# A nanobody against ribose-5-phosphate isomerase B

A helical glutamate, hydrogen-bonded by both the backbone and the side chain of one nanobody serine, marks this site on ribose-5-phosphate isomerase B. All structures and effects described here are predictions, with no input from binding experiments.

Target sequence: MLFFANDHAGVKLKNVLLQYCLDNHIEHSDLGVSSDSKVDYPDVADLLCKEISLEKESKGILICGSGIGMSIAANRYGHIRAALCLNPYMSILSRKHNDANVLCLGERLIGNEIAIAIVESFLYTDFEGDRHIQRVAKLSGNI

Starting nanobody: QVQLQESGGGLVQPGGSLRLSCAASGTTIANRFVGWYRQAPGKERELVASIFSGGITIYAESVEGRFTISRDNVKNTLYLQMNSLKPEDTAMYYCRDLRTKSWGQGTQVTVSS

Numbering is sequential along each chain and follows no antibody scheme. All substitutions are in the nanobody. Each variant is built on and compared with the template, the best design so far, and is carried forward only if it outperforms it.

## p.Phe33Tyr

Phe33, in CDR1, rests against target Glu120 and Tyr124. Tyrosine outperforms it in silico and enters the template. The ring keeps both partners, so contacts do not explain the gain, although a hydroxyl may suit these partly polar surroundings.

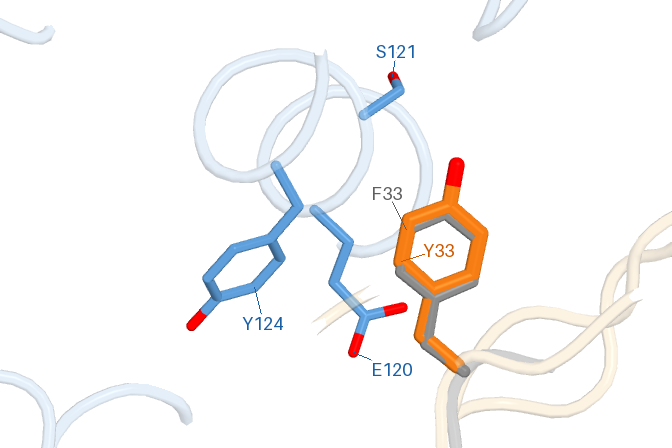
p.Phe33Tyr beside Glu120, Ser121 and Tyr124, with the old side chain gray, the new one orange and target residues blue. These views use one predicted model apiece and draw its polar contacts as dashes; the text follows the consensus of the predictions, so the two can differ.

## p.Phe52Tyr/p.Ser53Tyr

In CDR2, Phe52 covers target Pro88, Ala117, Glu120 and Ser121, while Ser53 makes the two hydrogen bonds to Glu120. The double substitution is strongly disfavored by the calculation. No reliable binding mode emerges; crowding against the helix is plausible, but either tyrosine could be responsible.

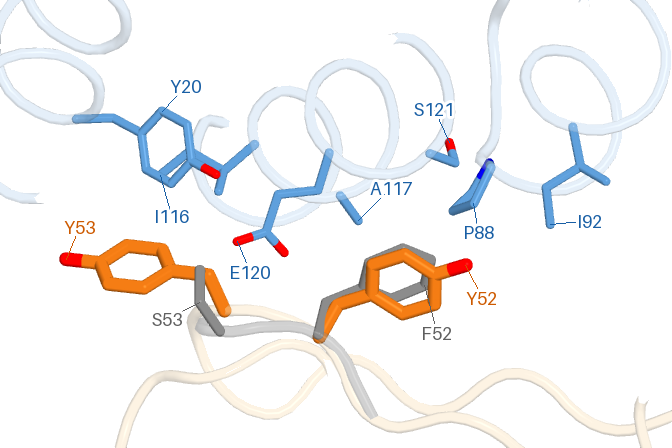
p.Phe52Tyr/p.Ser53Tyr laid onto the template's pose, near target Pro88, Ala117, Glu120 and Ser121.

## p.Ile56Val

Ile56, also in CDR2, lies against target Glu113 and Ala117. Valine is predicted to be tolerated, with no clear gain, so isoleucine stays. The shorter side chain touches both residues and Ile114, suggesting that the extra carbon is dispensable.

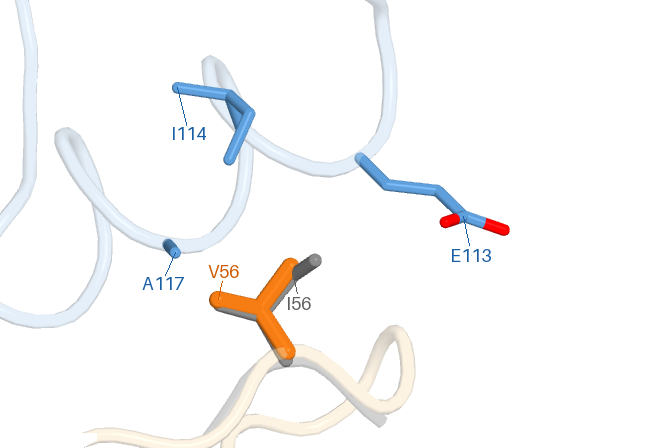
p.Ile56Val with target Glu113, Ile114 and Ala117.

## p.Ile56Arg

Arginine replaces the same isoleucine over target Glu113 and Ala117. This variant underperforms in silico. Arg56 forms a salt bridge with Glu113 and touches Ile114 but leaves Ala117, while nanobody Arg99 loses a hydrogen bond to target Tyr124. The charge pair apparently cannot compensate for giving up compact, nonpolar packing.

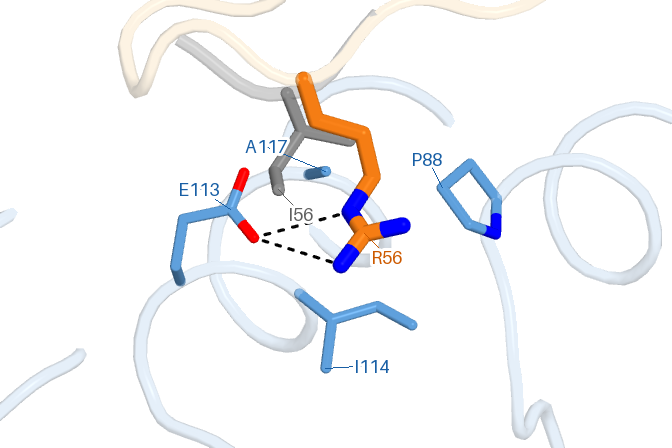
p.Ile56Arg with target Pro88, Glu113, Ile114 and Ala117.

## p.Lys101Asn

Lys101, in CDR3, forms a salt bridge with target Asp126. With asparagine, the nanobody is predicted to bind worse. Shorter and neutral, Asn101 finds no lasting partner, and the bond from Arg99 to target Tyr124 again disappears. The missing charge pair is the likely cause.

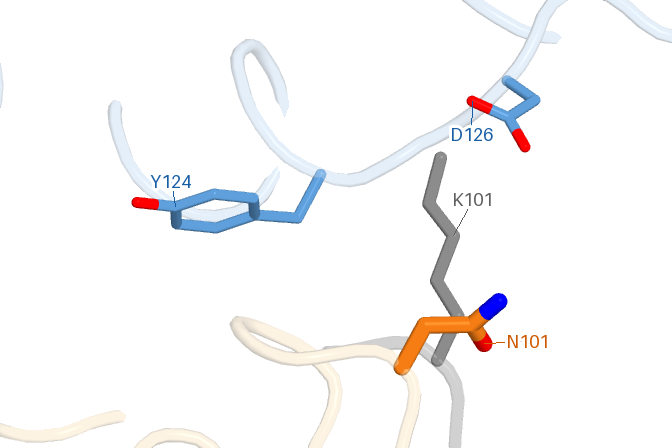
p.Lys101Asn with target Tyr124 and Asp126.

## p.Gly54Lys

Gly54, in CDR2, only grazes target Glu113. Lysine is favored by the calculation and joins the template. It lies along Glu113 and Ile116, probably covering surface that glycine leaves bare. Its charge may suit the acidic neighborhood, though no salt bridge is seen.

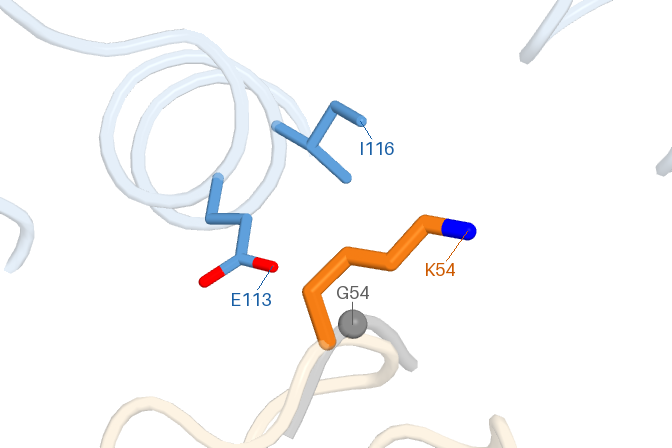
p.Gly54Lys with target Glu113 and Ile116.

## p.Phe52Trp/p.Leu98Phe

Phe52 sits on target Pro88, Ala117, Glu120 and Ser121, whereas Leu98, in CDR3, just brushes Tyr124. Enlarging both is predicted to be severely damaging. The nanobody has no dependable placement. Tryptophan may be too large for the close-packed position 52, but a contribution from Phe98 cannot be excluded.

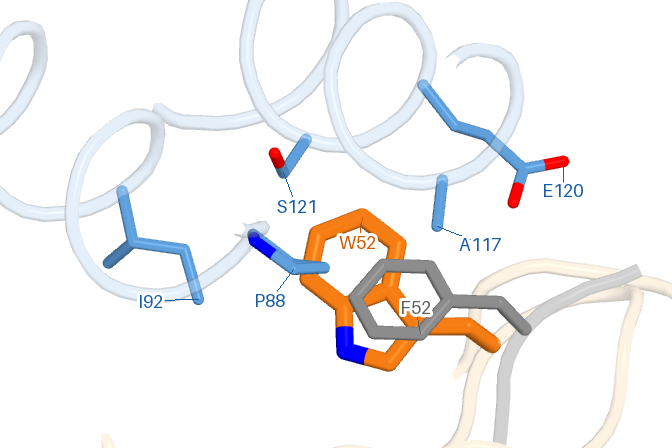
The p.Phe52Trp substitution with target Pro88, Ile92, Ala117, Glu120 and Ser121.

## p.Ser53Lys

Here lysine alone replaces the serine that bonds twice to target Glu120. The variant is predicted to bind far worse. No convincing complex forms despite the complementary charge, suggesting that the position has room only for a small side chain.

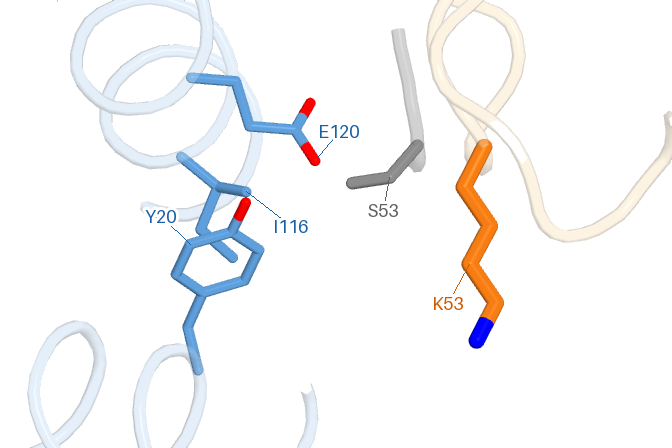
p.Ser53Lys with target Tyr20, Ile116 and Glu120.

## p.Ser53Glu/p.Lys54His

These substitutions replace Ser53, bonded to target Glu120, and Lys54, which lies on Glu113 and Ile116. Together they underperform in silico by a wide margin. The docking is again uncertain. Glu53 would bring both bulk and like charge to Glu120, a plausible cause, although the histidine's share is unknown.

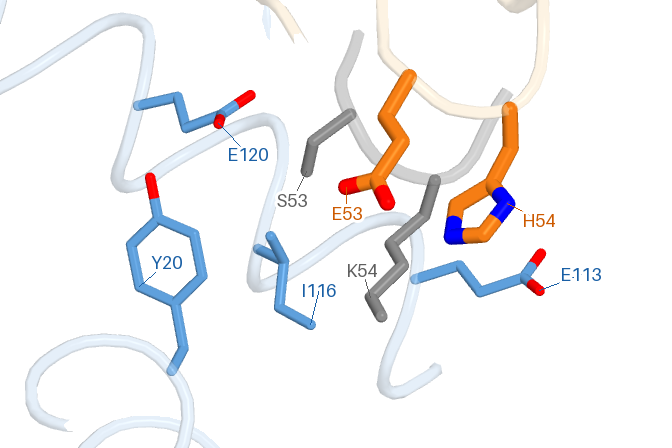
p.Ser53Glu/p.Lys54His with target Tyr20, Glu113, Ile116 and Glu120.

## p.Lys101Met

Methionine takes the place of the lysine paired with target Asp126. The calculation disfavors it. Met101 makes no persistent contact, and nanobody Ile56 loses its hold on target Ala117. Since methionine approaches lysine in length, this result and that for asparagine point to a need for positive charge.

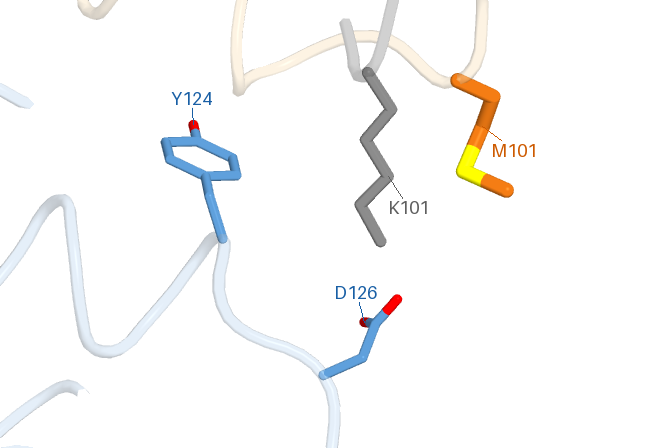
p.Lys101Met with target Tyr124 and Asp126.

## p.Ile56Val/p.Leu98Ala

Ile56 now touches target Glu113, Ile114 and Ala117, and Leu98 skims Tyr124. Shortening both is predicted to be advantageous, and the pair enters the template. Each keeps its contacts. Elsewhere, nanobody Arg99 loses packing against target Asn24 and its hydrogen bond to Tyr124, and framework Glu44 approaches the like-charged target Glu128. None of this explains the gain. Valine alone was neutral in an earlier template, which hints at a role for Ala98 without establishing one.

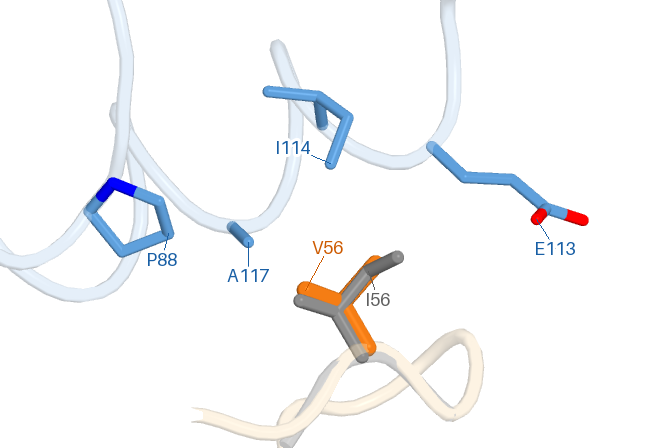
The p.Ile56Val substitution with target Pro88, Glu113, Ile114 and Ala117.

## p.Tyr33His/p.Ile58Val

Tyr33 spans target Glu120 and Tyr124, while Ile58, in CDR2, rests on Pro88. This variant is heavily disfavored by the calculation. His33 retains only Glu120, and Val58 trades Pro88 for Tyr89. Both smaller side chains give up a contact with a target ring, and either loss may matter.

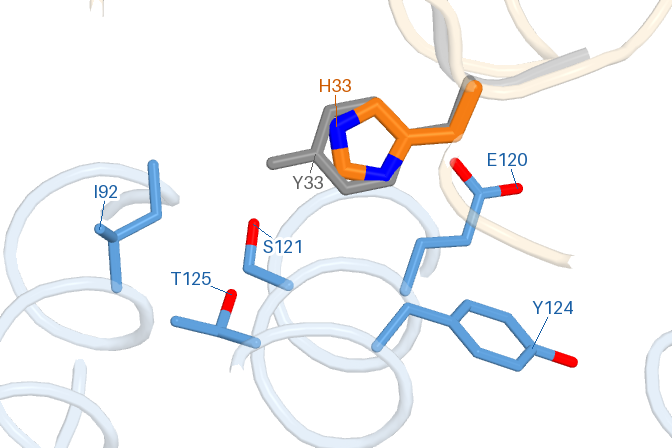
The p.Tyr33His substitution with target Glu120, Ser121, Tyr124 and their neighbors.

## p.Ser53Ala

Alanine removes the hydroxyl through which Ser53 makes one of its bonds to target Glu120. Predicted binding is worse. The backbone bond survives and nanobody Arg99 gains a hydrogen bond to target Asn24, but the side-chain bond is gone. Small size thus seems to preserve the binding mode, with the hydroxyl adding a useful interaction.

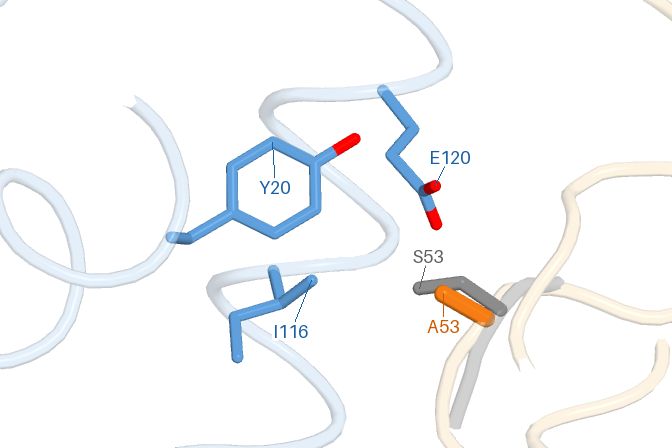
p.Ser53Ala with target Tyr20, Ile116 and Glu120.

## p.Tyr33Phe/p.Val56Tyr

Tyr33, on target Glu120 and Tyr124, reverts to phenylalanine, and tyrosine replaces Val56 over Glu113, Ile114 and Ala117. The combination underperforms in silico. Phe33 keeps both partners, Tyr56 exchanges Glu113 for Pro88, and Arg99 regains packing against target Asn24. The reversion undoes an earlier gain and could account for the decline, leaving the effect of Tyr56 unresolved.

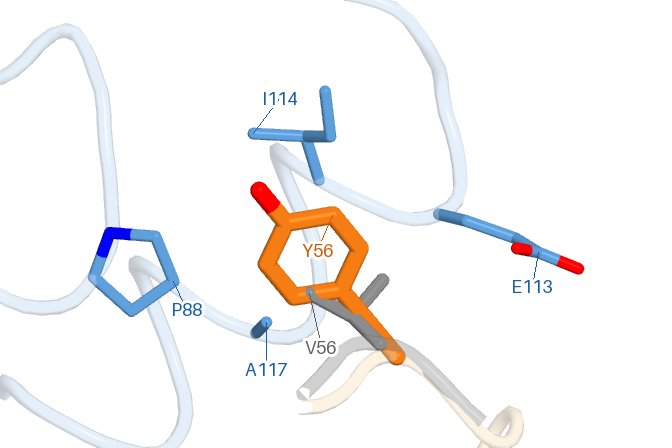
The p.Val56Tyr substitution with target Pro88, Glu113, Ile114 and Ala117.

## p.Ile58Phe

An aromatic ring replaces the isoleucine resting on target Pro88. The change is predicted to be damaging. Like valine before it, Phe58 contacts Tyr89 instead, suggesting that isoleucine has the shape best suited to the proline.

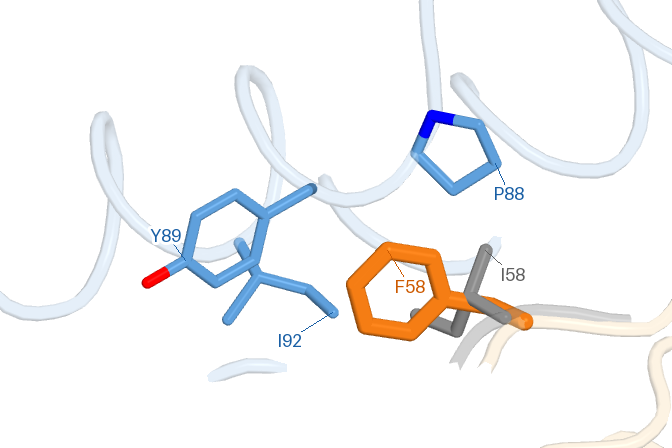
p.Ile58Phe with target Pro88, Tyr89 and Ile92.

## What the predictions favor

The best design carries p.Phe33Tyr/p.Gly54Lys/p.Ile56Val/p.Leu98Ala. It far outperforms the starting nanobody in silico, and its interface is modelled with confidence.

Final nanobody: QVQLQESGGGLVQPGGSLRLSCAASGTTIANRYVGWYRQAPGKERELVASIFSKGVTIYAESVEGRFTISRDNVKNTLYLQMNSLKPEDTAMYYCRDARTKSWGQGTQVTVSS

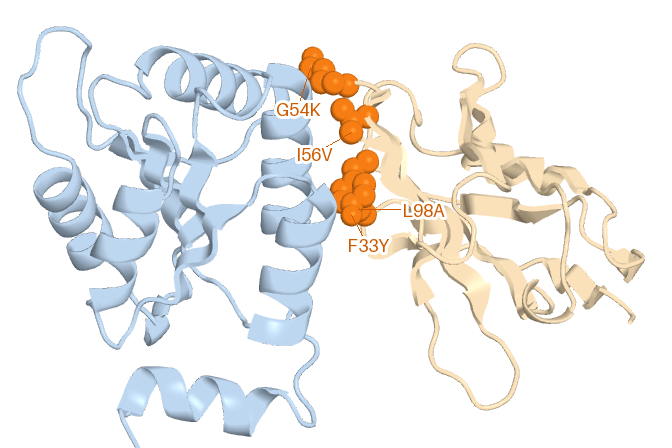
The final complex, with the target pale blue, the nanobody pale orange and side chains that differ from the start as orange spheres.

At the center of the site, the predictions favor a small hydrogen-bonding residue, Ser53, facing target Glu120, with Phe52 over Pro88, Ala117 and Ser121, and Tyr33 against Glu120 and Tyr124. Around this core, they favor branched aliphatic side chains: valine or isoleucine at 56 on target Glu113, Ile114 and Ala117, and isoleucine at 58 on Pro88. Lysine suits position 54, along target Glu113 and Ile116, and position 101, opposite Asp126. Alanine suffices at 98, while Arg99, never varied, bonds to the backbone of target Asn24 and leans on Tyr124.

The calculations argue against long or bulky side chains at 53, arginine at 56, phenylalanine at 58 and neutral residues at 101. Larger rings at 52 are also suspect, though tested only alongside other substitutions. Opposite charge alone does not secure a predicted gain on this acidic surface; the side chain must apparently also fit its position.